Edits to an antibody Fv against a DUF1918 domain-containing protein

Target, a DUF1918 domain-containing protein from Actinomycetota: MRAEVGDRIVLKGPVLGEHGRDGEILEVRGAGGEPPYVVRWSDTGVLTLIFPGPDAVIHHYRRHLTKAGS

Starting Fv: VH: EVQLVQSGAEVKKPGSSVKVSCKASGGSISYYGYSWVRQAPGQGLEWMGAIIPFYGITNYAQKFQGRVTITADESTSTAYMELSSLRSEDTAVYYCARGKDYDLYIHYWGQGTLVTVSS VL: NFMLTQPHSVSESPGKTVTISCTRSSGSSGSLQVQWYQQRPGSAPTTVIYESSNRPSGVPDRFSGSIDSSSNSASLTISGLKTEDEADYYCQSFLILEEVFVFGGGTKLTVL

The site centred on the target's strand from Gly45 to Ile50 and the following loop, flanked by Arg21, Arg29 and Arg40. VH gathered around target Phe51, while VL covered Val46, Leu47 and Leu49. Numbering is sequential along each chain. All structures were predicted and all outcomes inferred from them, with nothing measured.

1. VH I52V with VL S31E seemed to help predicted binding, and this mutant became the current lead. VH Val52 kept the contact with target Phe51, while VL Glu31 formed a salt bridge with target Arg40 where serine had no stable partner. The charge pair was a plausible cause, though neither edit was tested alone.

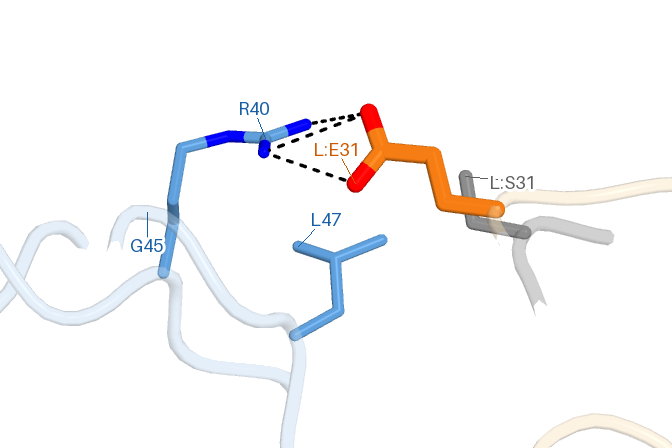
VL S31E beside target Arg40, Gly45 and Leu47, with the old side chain gray, the new one orange and target residues blue. Only one of the repeated predictions is pictured each time, with dashes for its possible hydrogen bonds; the text follows the consensus of the predictions, so the two can differ.

2. The VH K100I and D101G mutant was predicted to bind worse than the current lead. VH Ile100 removed a positive charge near target Arg21, but Gly101 gave up aspartate's salt bridge to that arginine and its packing against target Leu11. These losses probably outweighed any relief from repulsion.

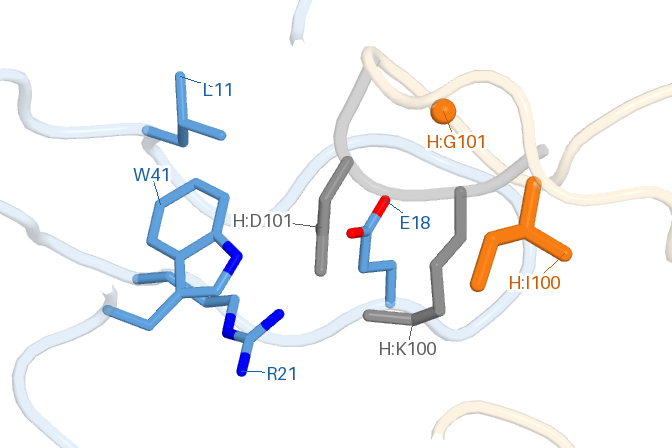
VH K100I and D101G with target Leu11, Glu18, Arg21 and Trp41.

3. Against the target, the VH D101G and L104M form was predicted to perform worse than the current lead. VH Met104 lay against target Phe51 as leucine had, whereas Gly101 again lacked the bridge to target Arg21. A new bridge from VH Lys100 to target Glu18 apparently did not compensate.

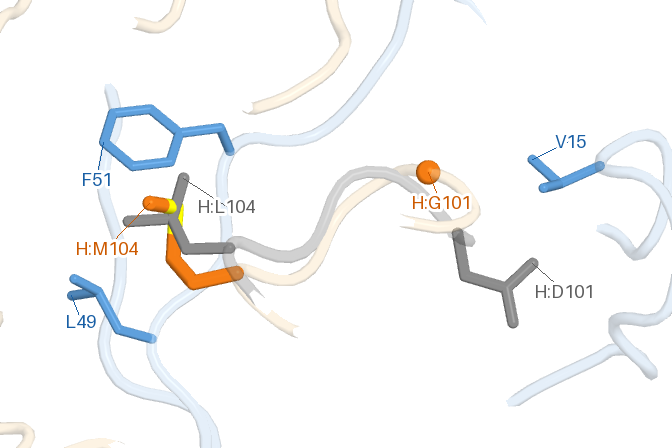
VH D101G and L104M with target Val15, Leu49 and Phe51, the old binder laid onto the new pose.

4. The binder bearing VH D101E and L104M was expected to hold the target less well than the current lead. Methionine again met target Phe51. Glutamate kept the charge but lost target Leu11 and Arg21, only brushing Pro14 and Val15, which suggested that aspartate's shorter reach mattered.

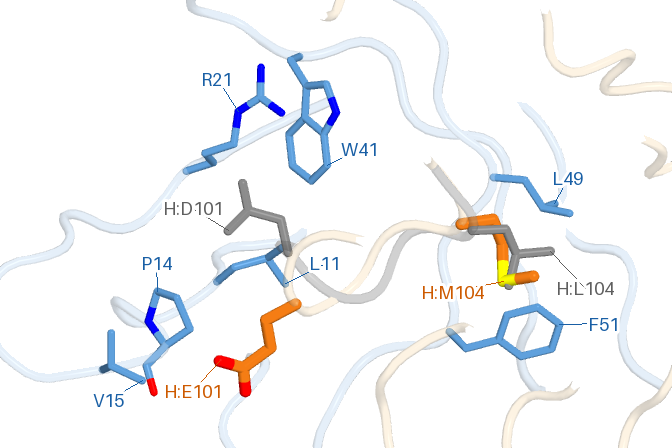
VH D101E and L104M with target Leu11, Pro14, Val15, Arg21 and Phe51.

5. VH Y31R, Y55D and Y105D with VL E51Y signalled a large loss of predicted affinity. The three VH tyrosines had covered target residues including Pro54, Phe51 and Thr48, respectively, and VL Glu51 had paired with target Arg21. The mutant could not be placed reliably, so lost aromatic packing and charge pairing were only likely explanations.

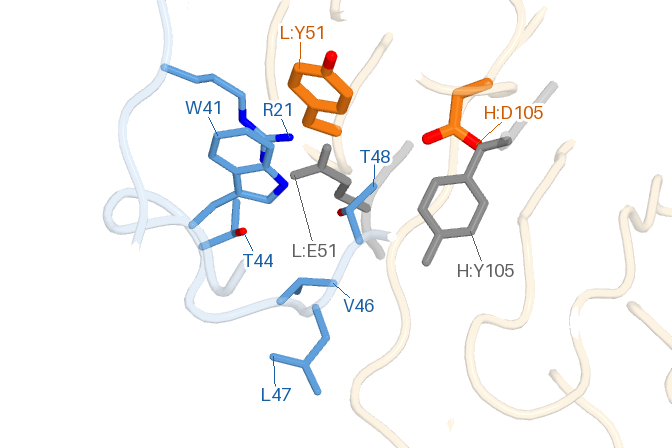
VL E51Y and VH Y105D with target Arg21, Thr44, Val46 and Thr48.

6. VH Y102F with L104V seemed to hurt predicted binding severely, leaving no dependable model of the complex. VH Tyr102 had lain against target Leu11, Pro52 and Gly53 and hydrogen-bonded to Asp55. Phenylalanine lacks the hydroxyl, and valine might fall short of target Phe51, so either modest edit could have been costly.

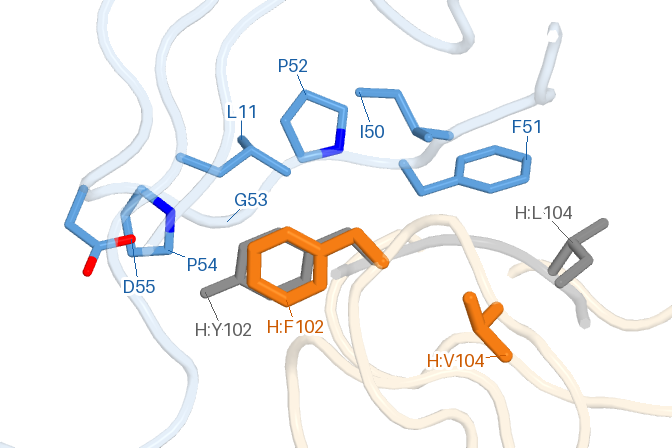
VH Y102F and L104V with target Leu11 and Ile50 through Asp55.

7. The VH H107G and VL E99R mutant was predicted to bind far worse, and its placement was uncertain. VL Glu99 had formed a salt bridge with target Arg29, which an arginine would probably repel. VH His107 had no lasting target contact, but glycine there may have loosened the loop.

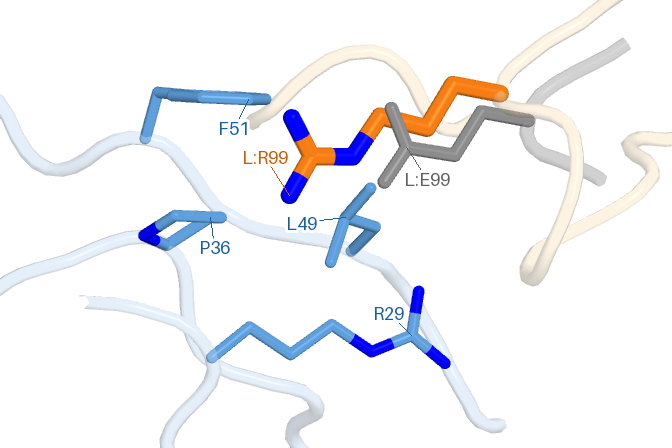
VL E99R laid onto the earlier design's pose, with target Arg29, Pro36, Leu49 and Phe51.

8. Against the target, the form with VH I57L, Y102I and L104R and VL E31R was predicted to perform far worse than the current lead. No trustworthy pose emerged. Judging from the old contacts, the edits removed a well-packed ring, brought charge beside hydrophobic target Phe51 and set an arginine against target Arg40.

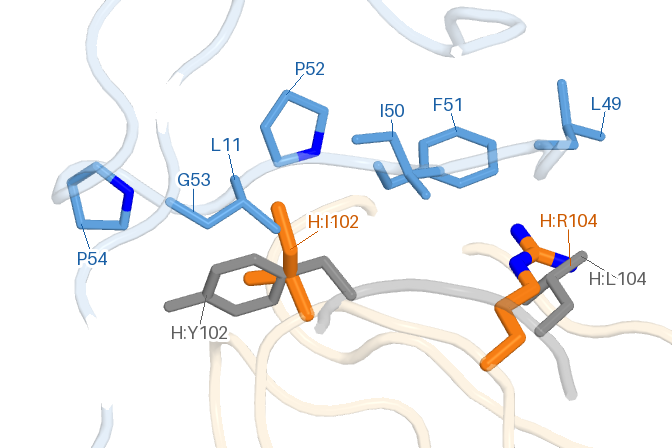
VH Y102I and L104R with target Leu11 and Leu49 through Pro54.

9. The binder bearing VH Y55K and L104F was expected to hold the target far less well than the current lead. VH Lys55 paired with target Glu34, and VH Phe104 met target Leu49 and Ile50. These gains apparently could not replace tyrosine's packing against target Pro35, Phe51 and Pro52 and its hydrogen bond to the Pro52 backbone.

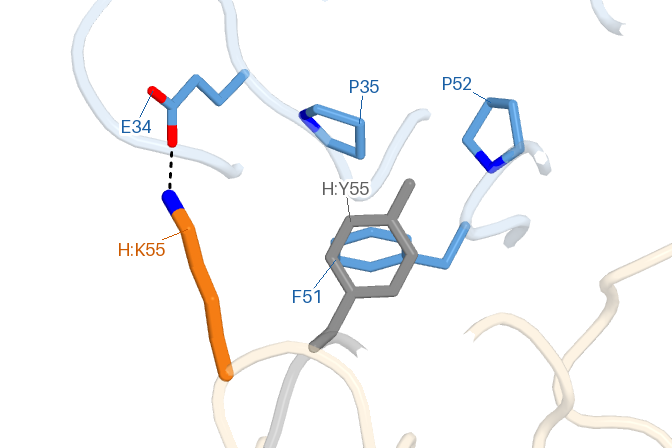
VH Y55K with target Glu34, Pro35, Phe51 and Pro52.

10. VH G56D and D103S with VL S28I and L97S pointed to a gain in predicted affinity, and all four entered the current lead. Before and after, VH 56 and VL 28 had no persistent target contact, VH 103 grazed the target strand, and VL 97 grazed target Arg29. The contacts did not explain the gain.

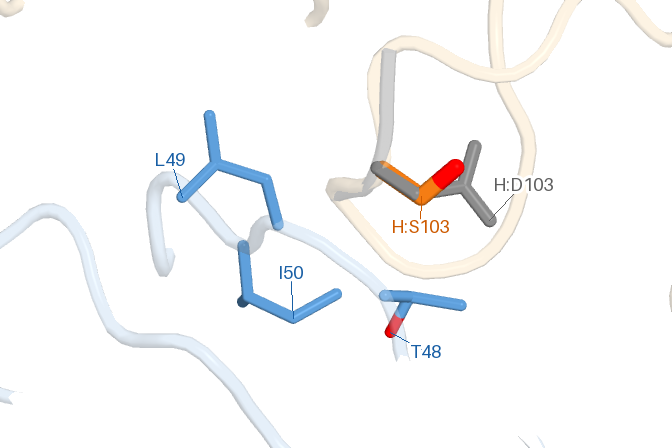
VH D103S with target Thr48, Leu49 and Ile50.

11. VH I57S with VL S52N seemed not to matter for predicted binding, and the current lead stood. VH Ser57 still met target Phe51, suggesting that a bulky hydrophobic residue was unnecessary there. VL Asn52, like serine, only skimmed target Val46.

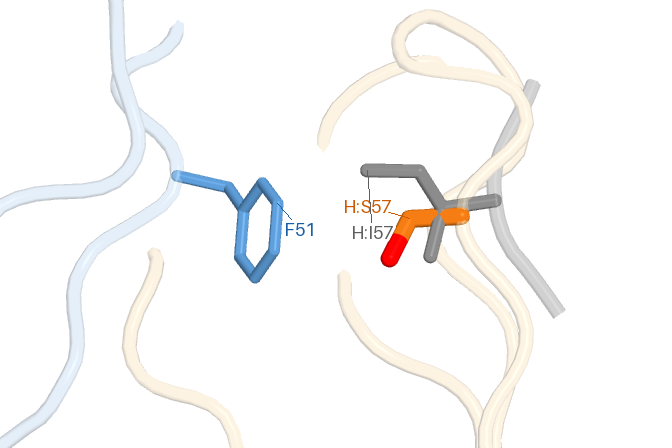
VH I57S with target Phe51.

12. The VL S52N and N54E mutant was predicted to bind better and became the current lead. VL Glu54 settled against target Thr44, which asparagine had hardly reached, although VH Tyr105 lost its hydrogen bond to the target Leu47 backbone. VL Asn52 remained peripheral, so the longer glutamate was the likelier contributor, though it was never tested alone.

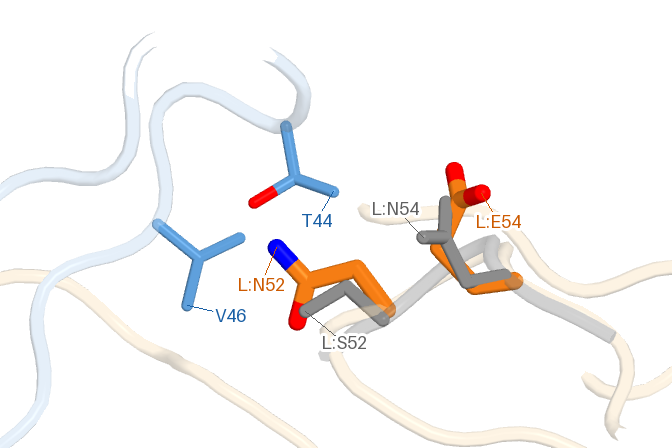
VL S52N and N54E with target Thr44 and Val46.

13. Against the target, the VH D101G and VL E31Q form was predicted to perform worse than the current lead. The two positions lost their salt bridges to target Arg21 and Arg40. VL Gln31 instead hydrogen-bonded to the target backbone at Gly45 and Leu47, seemingly too little in exchange.

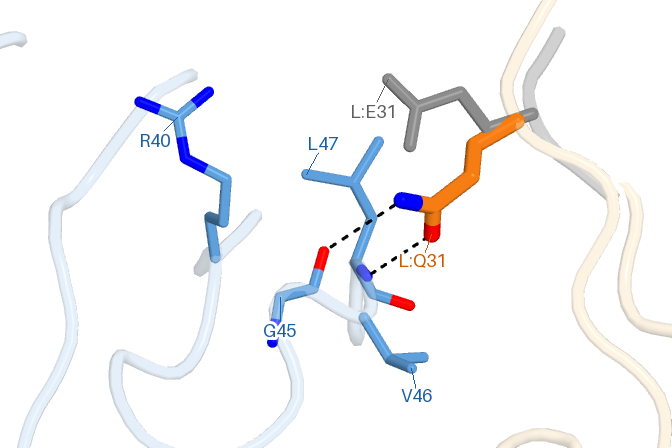
VL E31Q with target Arg40, Gly45, Val46 and Leu47.

14. The binder bearing VH Y55L and VL E31D, F94D and I96Y was expected to hold the target far less well than the current lead, and its position was unresolved. Leucine could not supply tyrosine's hydroxyl near target Pro52. VL Asp31 may have been too short for target Arg40, and VL Asp94 probably suited hydrophobic target Leu49 poorly.

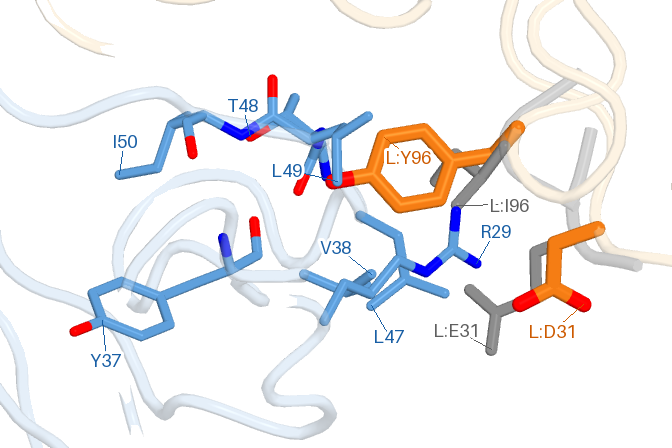
VL I96Y and E31D laid onto the earlier design's pose, with target Arg29, Val38 and Leu47 through Ile50.

15. VH Y102V with VL I96Y indicated a large loss of computed affinity, without a credible pose. Valine probably could not span the surface from target Leu11 to Asp55 as tyrosine had. A ring at VL 96 may also have crowded target Val38, Leu47 and Thr48, where isoleucine had fitted.

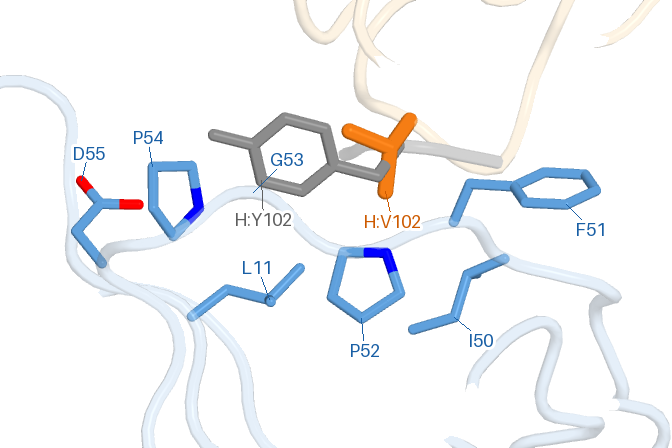
VH Y102V with target Leu11 and Ile50 through Asp55.

16. VH I57Y with VL I96T seemed to make little difference to predicted binding, and neither edit was kept. VH Tyr57 still lay against target Phe51. VL Thr96 retained the backbone hydrogen bond to target Arg29 and the contact with Val38, suggesting that the lost packing against Leu47 and Thr48 was dispensable or offset.

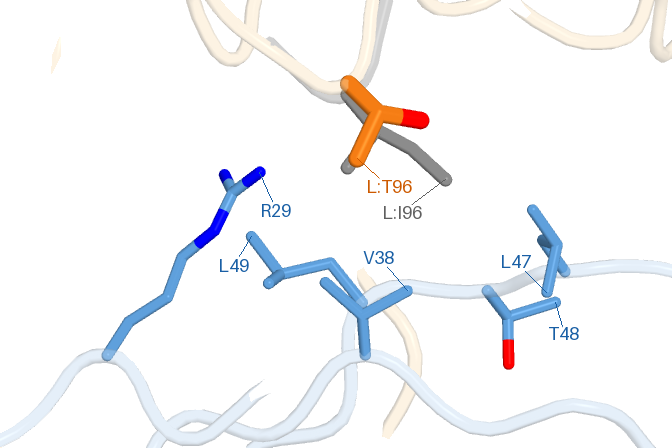
VL I96T with target Arg29, Val38 and Leu47 through Leu49.

The best design was mutant 12, carrying VH I52V, G56D and D103S and VL S28I, S31E, S52N, N54E and L97S. It was predicted to bind far better than the start, with moderate confidence in its interface.

Final Fv: VH: EVQLVQSGAEVKKPGSSVKVSCKASGGSISYYGYSWVRQAPGQGLEWMGAIVPFYDITNYAQKFQGRVTITADESTSTAYMELSSLRSEDTAVYYCARGKDYSLYIHYWGQGTLVTVSS VL: NFMLTQPHSVSESPGKTVTISCTRSSGISGELQVQWYQQRPGSAPTTVIYENSERPSGVPDRFSGSIDSSSNSASLTISGLKTEDEADYYCQSFLISEEVFVFGGGTKLTVL

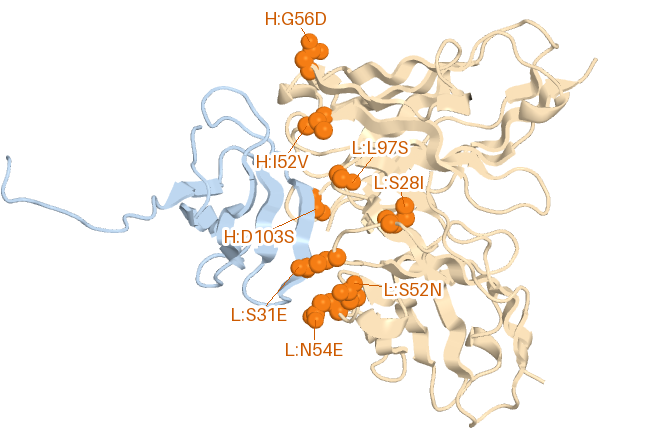
The final complex, with the target pale blue, the binder pale orange and side chains that differ from the start as orange spheres.

The predictions favored an aromatic and hydrophobic centre bordered by acids, although every mutant combined edits and single-position preferences remained inferences. VH Tyr55 and Tyr102 supplied both packing and hydrogen bonds around the target's Phe51 loop, supported by VH Tyr31, Leu104 and Tyr105 and VL Phe94 along the loop and strand. Each flanking target arginine had an acidic partner: VH Asp101 and VL Glu51 for Arg21, VL Glu99 for Arg29, and VL Glu31 for Arg40. VL Glu54 added contact with target Thr44.

VH 57 tolerated small or aromatic side chains, and VL 96 accepted the branched isoleucine or threonine. The predictions argued against mutants that replaced the central tyrosines or VH Leu104, put tyrosine at VL 96, brought charge onto the hydrophobic patch, or changed the charge or length of the acids facing the arginines.